Mutating a minibinder against a Cucurbita pentatricopeptide repeat protein

The starting design is a 74-residue minibinder that lays its strands across the helices and loops of its target, the Cucurbita pentatricopeptide repeat-containing protein At1g61870, mitochondrial-like.

Target sequence, possibly a single domain: MVSKGVKPNSSSYDAIIHGYGNVGDIELATKVLKSMLEDGHVSPSSRIYYSLIRSMVKEGEFDLALETCREIIKRRWVPPFEAMEGLVRGLVCISKVEEAKEVVEKTKKMLKGPAMDSWGKIEAALSL

Starting binder: SRRFLAYGNDPNRFDMEVDVEIVDGRAFAIIDGKRLEVEDVIIVKFPDGSIVVEGFIKNENDEDVAWPFFFIKQ

Predicted starting complex, target first:
Amino acid sequence: MVSKGVKPNSSSYDAIIHGYGNVGDIELATKVLKSMLEDGHVSPSSRIYYSLIRSMVKEGEFDLALETCREIIKRRWVPPFEAMEGLVRGLVCISKVEEAKEVVEKTKKMLKGPAMDSWGKIEAALSL
Amino acid sequence: SRRFLAYGNDPNRFDMEVDVEIVDGRAFAIIDGKRLEVEDVIIVKFPDGSIVVEGFIKNENDEDVAWPFFFIKQ
Repeated sequence: MVSKGVKPNSSSYDAIIHGYGNVGDIELATKVLKSMLEDGHVSPSSRIYYSLIRSMVKEGEFDLALETCREIIKRRWVPPFEAMEGLVRGLVCISKVEEAKEVVEKTKKMLKGPAMDSWGKIEAALSL
Repeated sequence: SRRFLAYGNDPNRFDMEVDVEIVDGRAFAIIDGKRLEVEDVIIVKFPDGSIVVEGFIKNENDEDVAWPFFFIKQ
């Protein structure tokens, strides 16, 4: 940030949210995202949402990760595969099997060819 | 093989084939003749030899684009 009174750009928000997510402070990371959305001068990037969902799954915040995954899908972005395996296993652990099936099927519908084949390997390993 | 099928959030680059180099846990995508490092990379290797590379590449405007890269097994 080089100028007084200027709202942070998308890259500045990304760096802050990524930093808090990396140290596991999901509450502070989501607070900064909320501030970014309320600011209204920049739109969150897919990187922000991907960083958040990876951190949420790592920290066991599966309800929050589910809502973040739904937002990623709503924005027509392909959810990150590695985090999705953790999310689906986590949702099953907290008895949200139907929600796990939902995000698996919605993700699958976005994919083609090798991507669909790779997702199929994850799906098979999860035994849904 | 180093050929991958790329998915991104850029509608003009959806479903493109991309050469990717993987070196010491880092990944570099060759796009339009440019060698671009995949930031915050995650590399998933499956027992059958297929590979998924996930991360972010900056576009011409220094904006992050999320790109899941899927290895096309030979």

Binder Glu54 hydrogen-bonds to the backbone of target Phe81 and Glu82. Around it, hydrophobic side chains rest on the target, and acidic ones pair with target Arg47, Lys112 and Lys121.

All structures here are predicted, and effects on binding are judged by scoring their interfaces, not by measurement. Mutations are always in the binder, and each mutant is compared with its parent, the best design so far.

1. What do Asn9Val, Ser50Asp and Ile72Leu do together? Asn9 grazes target Trp77, Ser50 hydrogen-bonds to target Lys121, and Ile72 rests on target Pro114. Prediction: The mutant is superior by the score and becomes the parent. Asp50 forms a salt bridge with target Lys121 and a hydrogen bond with target Ser118, while Val9 and Leu72 touch little. Binder Phe46 and Val52 replace Phe70 against target Phe81, so repacking may matter as much as the new charge.

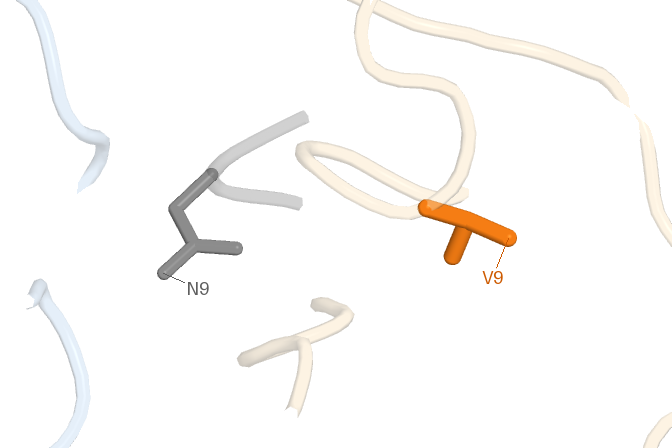
Asn9Val, old side chain gray and new orange, with no target residue (blue in other close-ups) near enough to draw. In every panel, a dashed line is a polar contact in that particular model; the text goes by what most predictions agree on, which may be fewer bonds.

2. How do Glu54Lys and Phe56Trp fare? Besides its backbone bonds, Glu54 lies against target Pro80 and Phe81; Phe56 leans on target Arg47. Prediction: Far inferior by the score, this mutant has no reliable pose. Lysine cannot accept hydrogen bonds from backbone amides, a likely cause, though tryptophan's bulk may contribute.

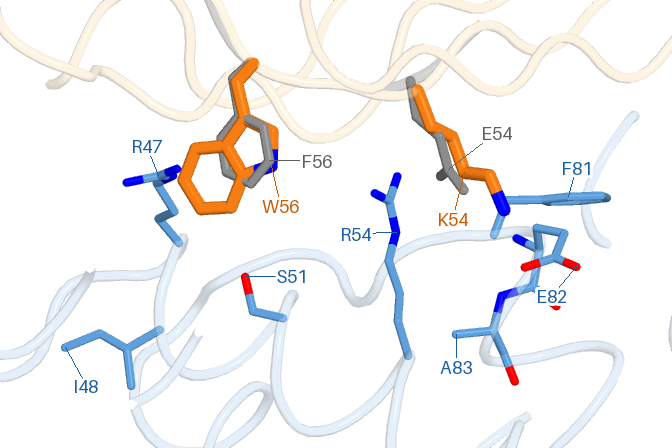
Glu54Lys and Phe56Trp overlaid on the parent's pose, near target Arg47, Arg54, Phe81 and Glu82.

3. Ile42 contacts target Arg54 and Glu82, and binder Trp67 covers target Tyr50 and Arg54. What follows from Ile42Tyr and Trp67Asp? Prediction: The score rates the pair inferior. Tyr42 keeps both partners, but Asp67 holds none, suggesting that the lost aromatic packing is the cost.

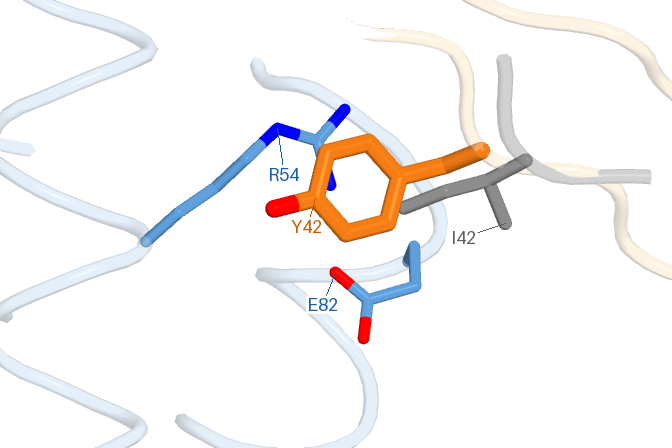
Ile42Tyr beside target Arg54 and Glu82.

4. What about Tyr7Arg with Phe14Tyr? Tyr7 sits against target Val78, Leu111 and Ala115 and hydrogen-bonds to the target's Lys112 backbone; Phe14 meets target Val78 and Met110. Prediction: The result is inferior by the score. Arg7 bonds to the backbone of target Met110 but brings positive charge near target Lys112, and Tyr14 disengages. Both repulsion and reduced hydrophobic contact are plausible causes.

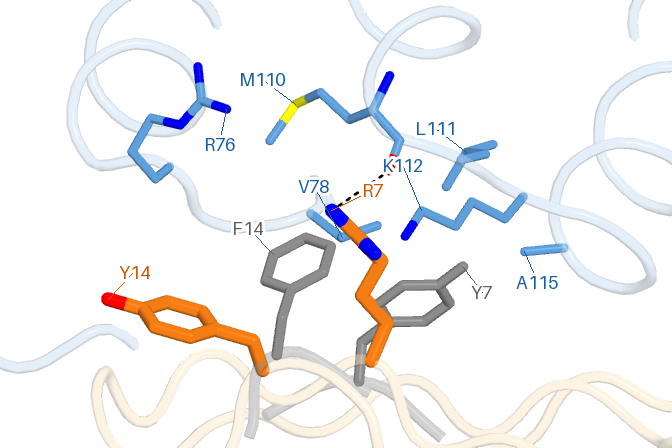
Tyr7Arg and Phe14Tyr with target Val78, Met110, Leu111 and Lys112.

5. Binder Phe56 and Val65 both touch target Arg47. What is the effect of Phe56Val and Val65Leu? Prediction: By the score, the mutant is inferior. Val56 still reaches target Arg47, Leu65 does not, and binder Phe46 and Val52 leave target Phe81. Looser packing around that ring may explain the decline.

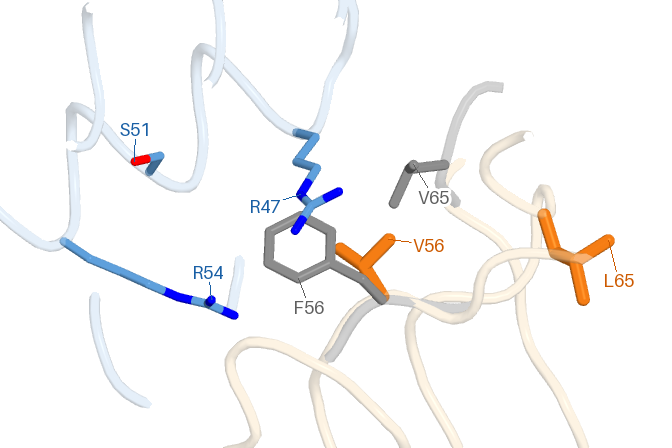
Phe56Val and Val65Leu with target Arg47, Ser51 and Arg54.

6. What happens with Tyr7Phe and Glu54Ala? Both original side chains hydrogen-bond to target backbone, Tyr7 at target Lys112 and Glu54 at target Phe81 and Glu82. Prediction: The mutant scores as far inferior and cannot be placed with confidence. Neither new side chain can hydrogen-bond, which probably removes anchors that position the binder.

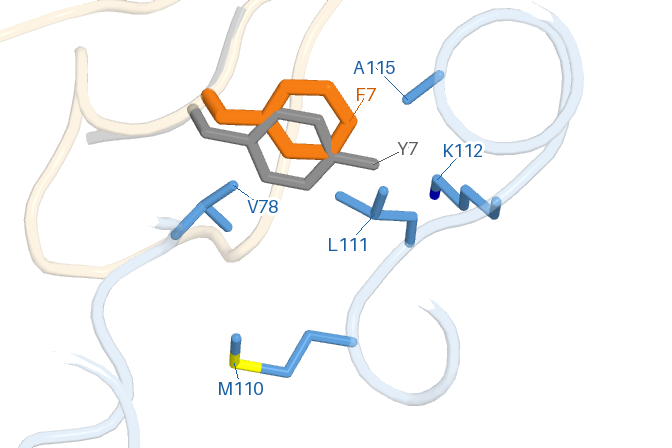
Tyr7Phe overlaid on the parent's pose, near target Val78, Leu111, Lys112 and Ala115.

7. Binder Asp48 pairs with target Lys121, and binder Phe56 lies along target Arg47. How do Asp48Ser and Phe56Tyr compare? Prediction: They are far inferior by the score, leaving the binding mode uncertain. A lost salt bridge or a poorly accommodated hydroxyl could be responsible.

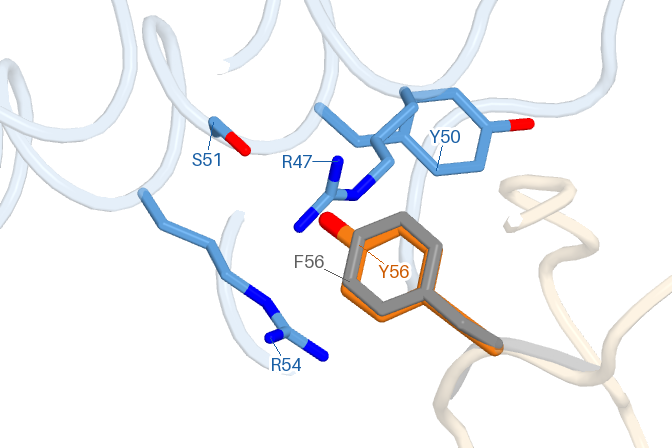
Phe56Tyr overlaid on the parent's pose, near target Arg47, Tyr50, Ser51 and Arg54.

8. What do Ala66His and Pro68Thr change, at two strand positions without lasting target contact? Prediction: Superior by the score, both pass into the new parent. His66 settles against target Tyr50 and Pro80, while Thr68 brushes target Pro79 and Phe81. The pose shifts, bringing binder Phe70 onto target Phe81, Ala115 and Ser118. Histidine may fill space that alanine leaves empty, and removing proline may regularize the strand.

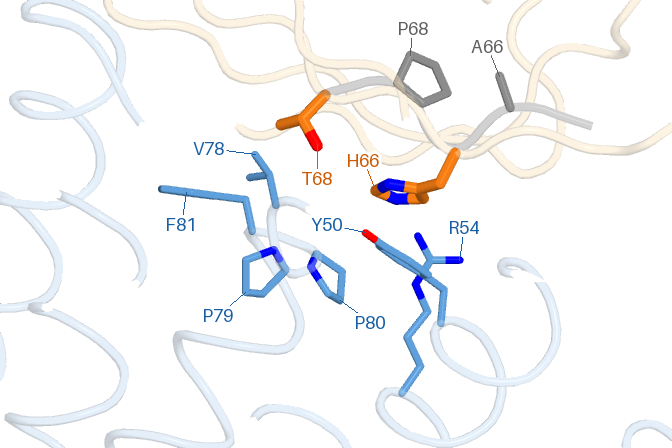
Ala66His and Pro68Thr with target Tyr50, Pro79, Pro80 and Phe81.

9. Binder Asp10 skims target Trp77, and binder Val65 skims target Ser46. What comes of Asp10Trp and Val65Ala? Prediction: The score is essentially unchanged, so the parent stays. Trp10 finds no stable partner and Ala65 keeps only the same faint contact, suggesting that both positions are peripheral in this pose.

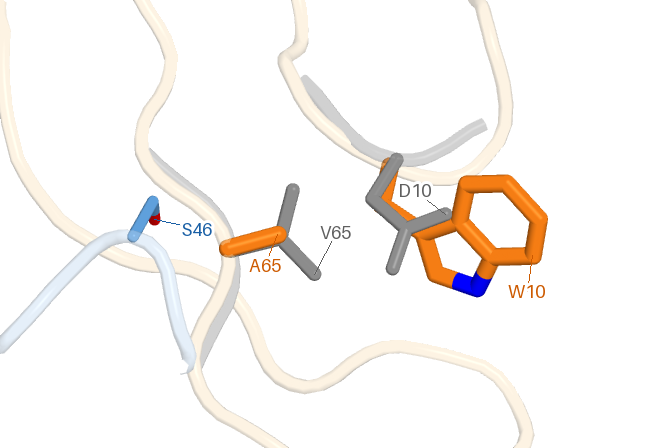
Val65Ala and Asp10Trp with target Ser46.

10. How does the binder respond to Pro11Glu and Val44Phe? Pro11, in a loop, has no regular partner; Val44 touches target Phe81 and Glu82. Prediction: This mutant is far superior by the score and takes over as parent. In a shifted pose, Glu11 hydrogen-bonds to target Ser46, lies against target Trp77 and pairs backbone to backbone with target Val78. Phe44 meets target Phe81 and Glu85, and binder Tyr7 moves to target Pro114. The attached loop and the larger ring may both help.

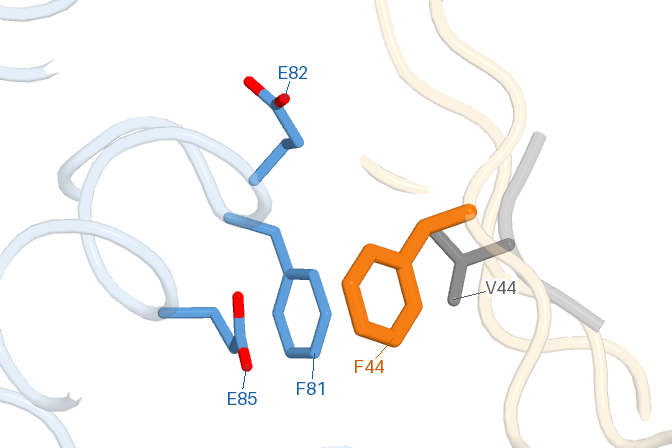
Val44Phe with target Phe81, Glu82 and Glu85.

11. What results from Phe46Leu, Glu54Gln and Phe70Ile? All three original residues contact target Phe81, with Glu54 bonding to its backbone and both rings also reaching target Ser118. Prediction: The trio proves far inferior by the score, and no dependable pose emerges. Neutral glutamine may hold backbone amides less well than glutamate, but two aromatic rings disappear at the same time.

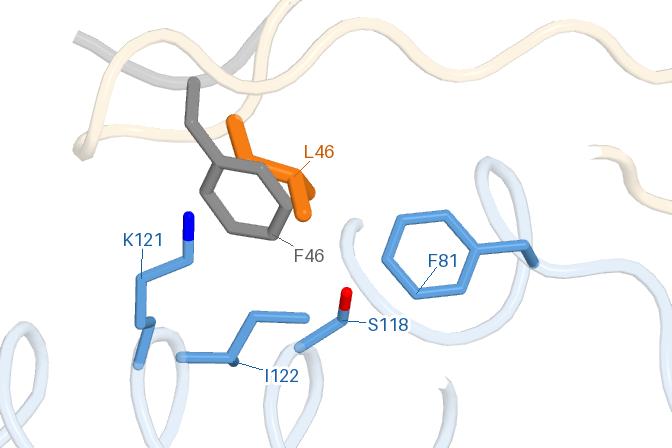
Phe46Leu overlaid on the parent's pose, near target Phe81, Ser118, Lys121 and Ile122.

12. Binder Phe56 rests on target Arg47 and Tyr50, and binder Phe70 on target Phe81, Ala115 and Ser118. Where do Phe56Tyr and Phe70Leu lead? Prediction: The score marks them far inferior. Tyr56 retains only target Arg47, and Leu70 just grazes target Ser118 and Ile122. The binder shifts, and its Glu11 loses target Ser46 and Trp77, so one or both phenylalanines probably help set the pose.

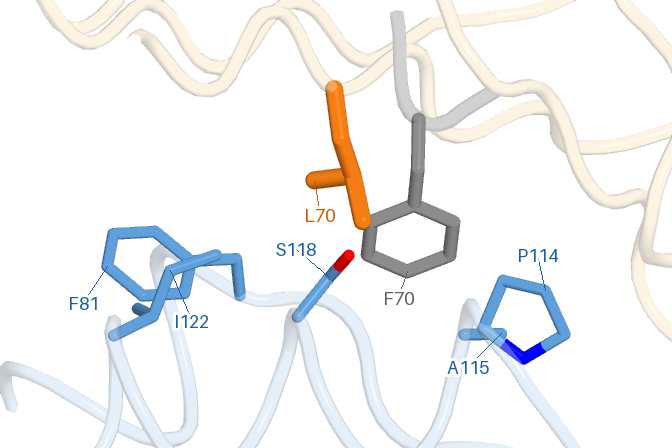
Phe70Leu with target Phe81, Ala115, Ser118 and Ile122.

13. What about Phe46Leu with Leu72Met? Phe46 spans target Phe81, Ser118, Lys121 and Ile122; Leu72 touches target Pro114. Prediction: The mutant scores about level with the parent and is not kept. Leu46 retains all but target Lys121, and Met72 preserves its contact. Leucine seems adequate here, pointing to Glu54Gln or Phe70Ile as the trouble in mutant 11.

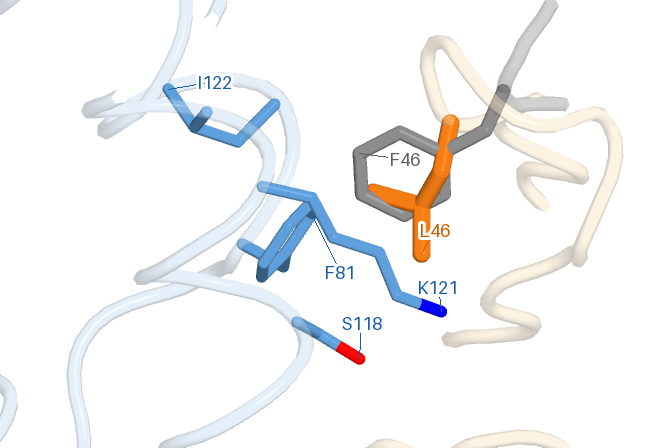
Phe46Leu with target Phe81, Ser118, Lys121 and Ile122.

14. Binder Asp15 forms a salt bridge with target Lys112, and binder His66 contacts target Tyr50 and Pro80. What do Asp15Gly and His66Asn do? Prediction: By the score, the outcome is far inferior. Asn66 hydrogen-bonds to target Ser46 and the target's Arg47 backbone but leaves target Pro80, and Gly15 cannot form the bridge. The pose moves and binder Glu11 loses contacts, which the new bonds apparently cannot offset.

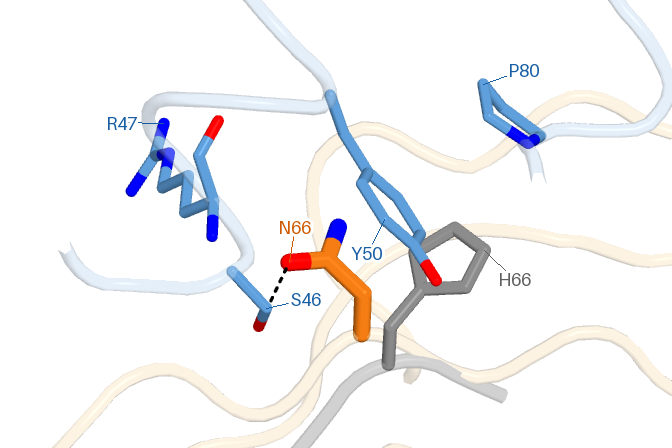
His66Asn with target Ser46, Arg47, Tyr50 and Pro80.

15. How do Tyr7Trp, Asp15Trp and Ile42Val fare? Tyr7 touches target Pro114, Asp15 pairs with target Lys112, and Ile42 meets target Arg54 and Glu82. Prediction: The combination is far inferior by the score. Trp7 lands on target Val78, Trp15 covers target Leu111 and Lys112, and Val42 keeps only target Glu82. The added bulk may push the binder aside, since its Glu11 loses all three partners.

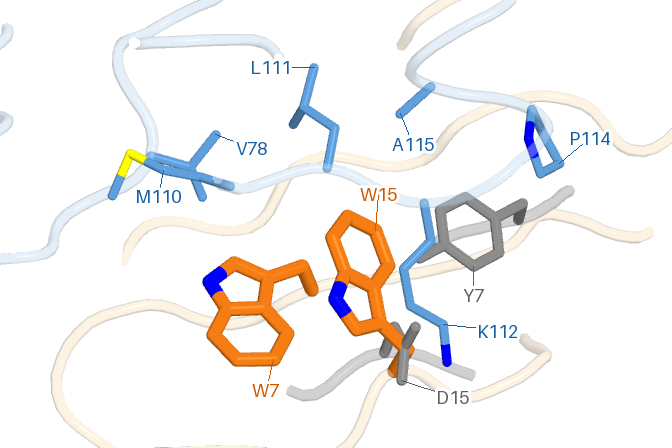
Asp15Trp and Tyr7Trp with target Val78, Leu111, Lys112 and Pro114.

16. What is the effect of Arg13Asp, Phe44Met and Leu72Tyr? Arg13 lies on target Met110 near the like-charged target Arg76, Phe44 on target Phe81 and Glu85, and Leu72 on target Pro114. Prediction: The score finds this mutant inferior. Asp13 touches target Val78, Met44 trades target Glu85 for Glu82, and Tyr72 keeps its partner. Losing the ring at position 44 may outweigh any relief from repulsion.

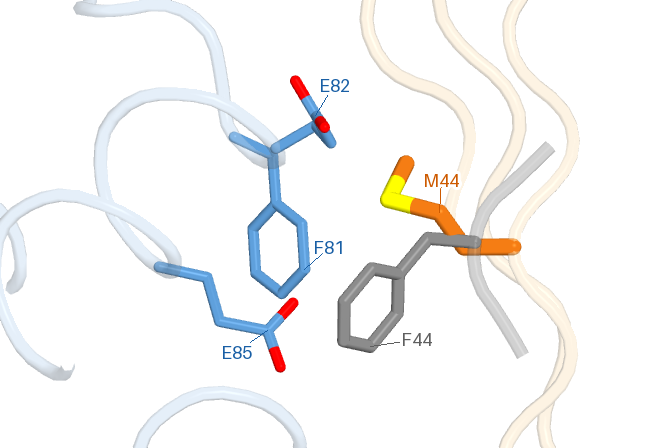
Phe44Met with target Phe81, Glu82 and Glu85.

17. Binder Arg13 sits near target Arg76, and binder Asp50 pairs with target Lys121. What follows from Arg13Gln and Asp50Lys? Prediction: The two designs are comparable by the score, and the parent stands. Gln13 hydrogen-bonds to the backbone of target Arg76 and contacts target Val78 and Met110, while Lys50 hardly reaches target Lys121. Either a gain cancels a loss, or this salt bridge matters little.

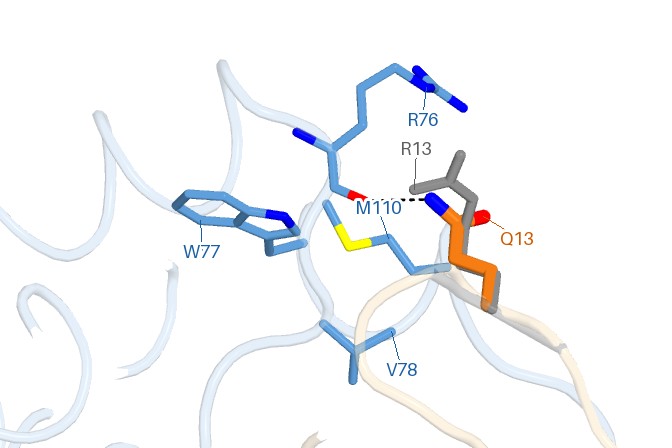
Arg13Gln with target Arg76, Trp77, Val78 and Met110.

The best design is mutant 10, far superior to the start by the score, with a confidently predicted interface. It carries Asn9Val, Pro11Glu, Val44Phe, Ser50Asp, Ala66His, Pro68Thr and Ile72Leu.

Final binder: SRRFLAYGVDENRFDMEVDVEIVDGRAFAIIDGKRLEVEDVIIFKFPDGDIVVEGFIKNENDEDVHWTFFFLKQ

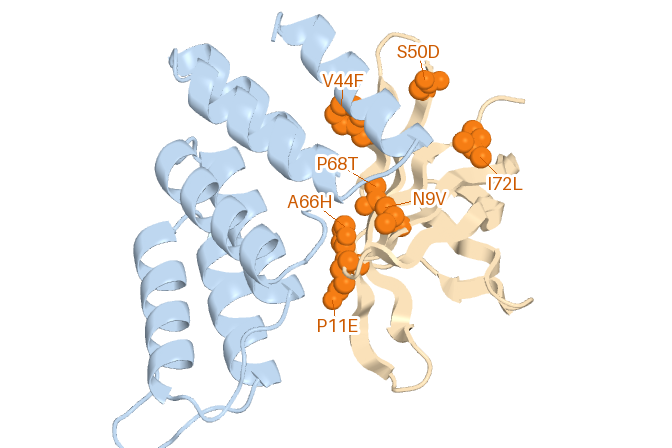
The final complex, target pale blue and binder pale orange, with side chains that differ from the start as orange spheres.

Because mutations always come in groups, individual roles remain inferences. The predictions favor a binder with glutamate at position 54, bonded to the backbone of target Phe81 and Glu82, and a hydrophobic cluster around target Phe81: phenylalanine at binder positions 44 and 70, valine at 52, and phenylalanine or leucine at 46. They also favor binder Phe56 and His66 against target Tyr50, binder Glu11 fastened to target Ser46, Trp77 and Val78, and aspartates at binder positions 15, 40 and 48 facing target Lys112, Arg47 and Lys121, respectively.

They argue against replacing binder Glu54 or Phe56, even with close relatives, shrinking binder Phe70, giving up binder Asp15, or putting positive charge or bulky tryptophans beside target Lys112. In these models, new contacts do not compensate for a shift that pulls the binder's Glu11 loop off the target.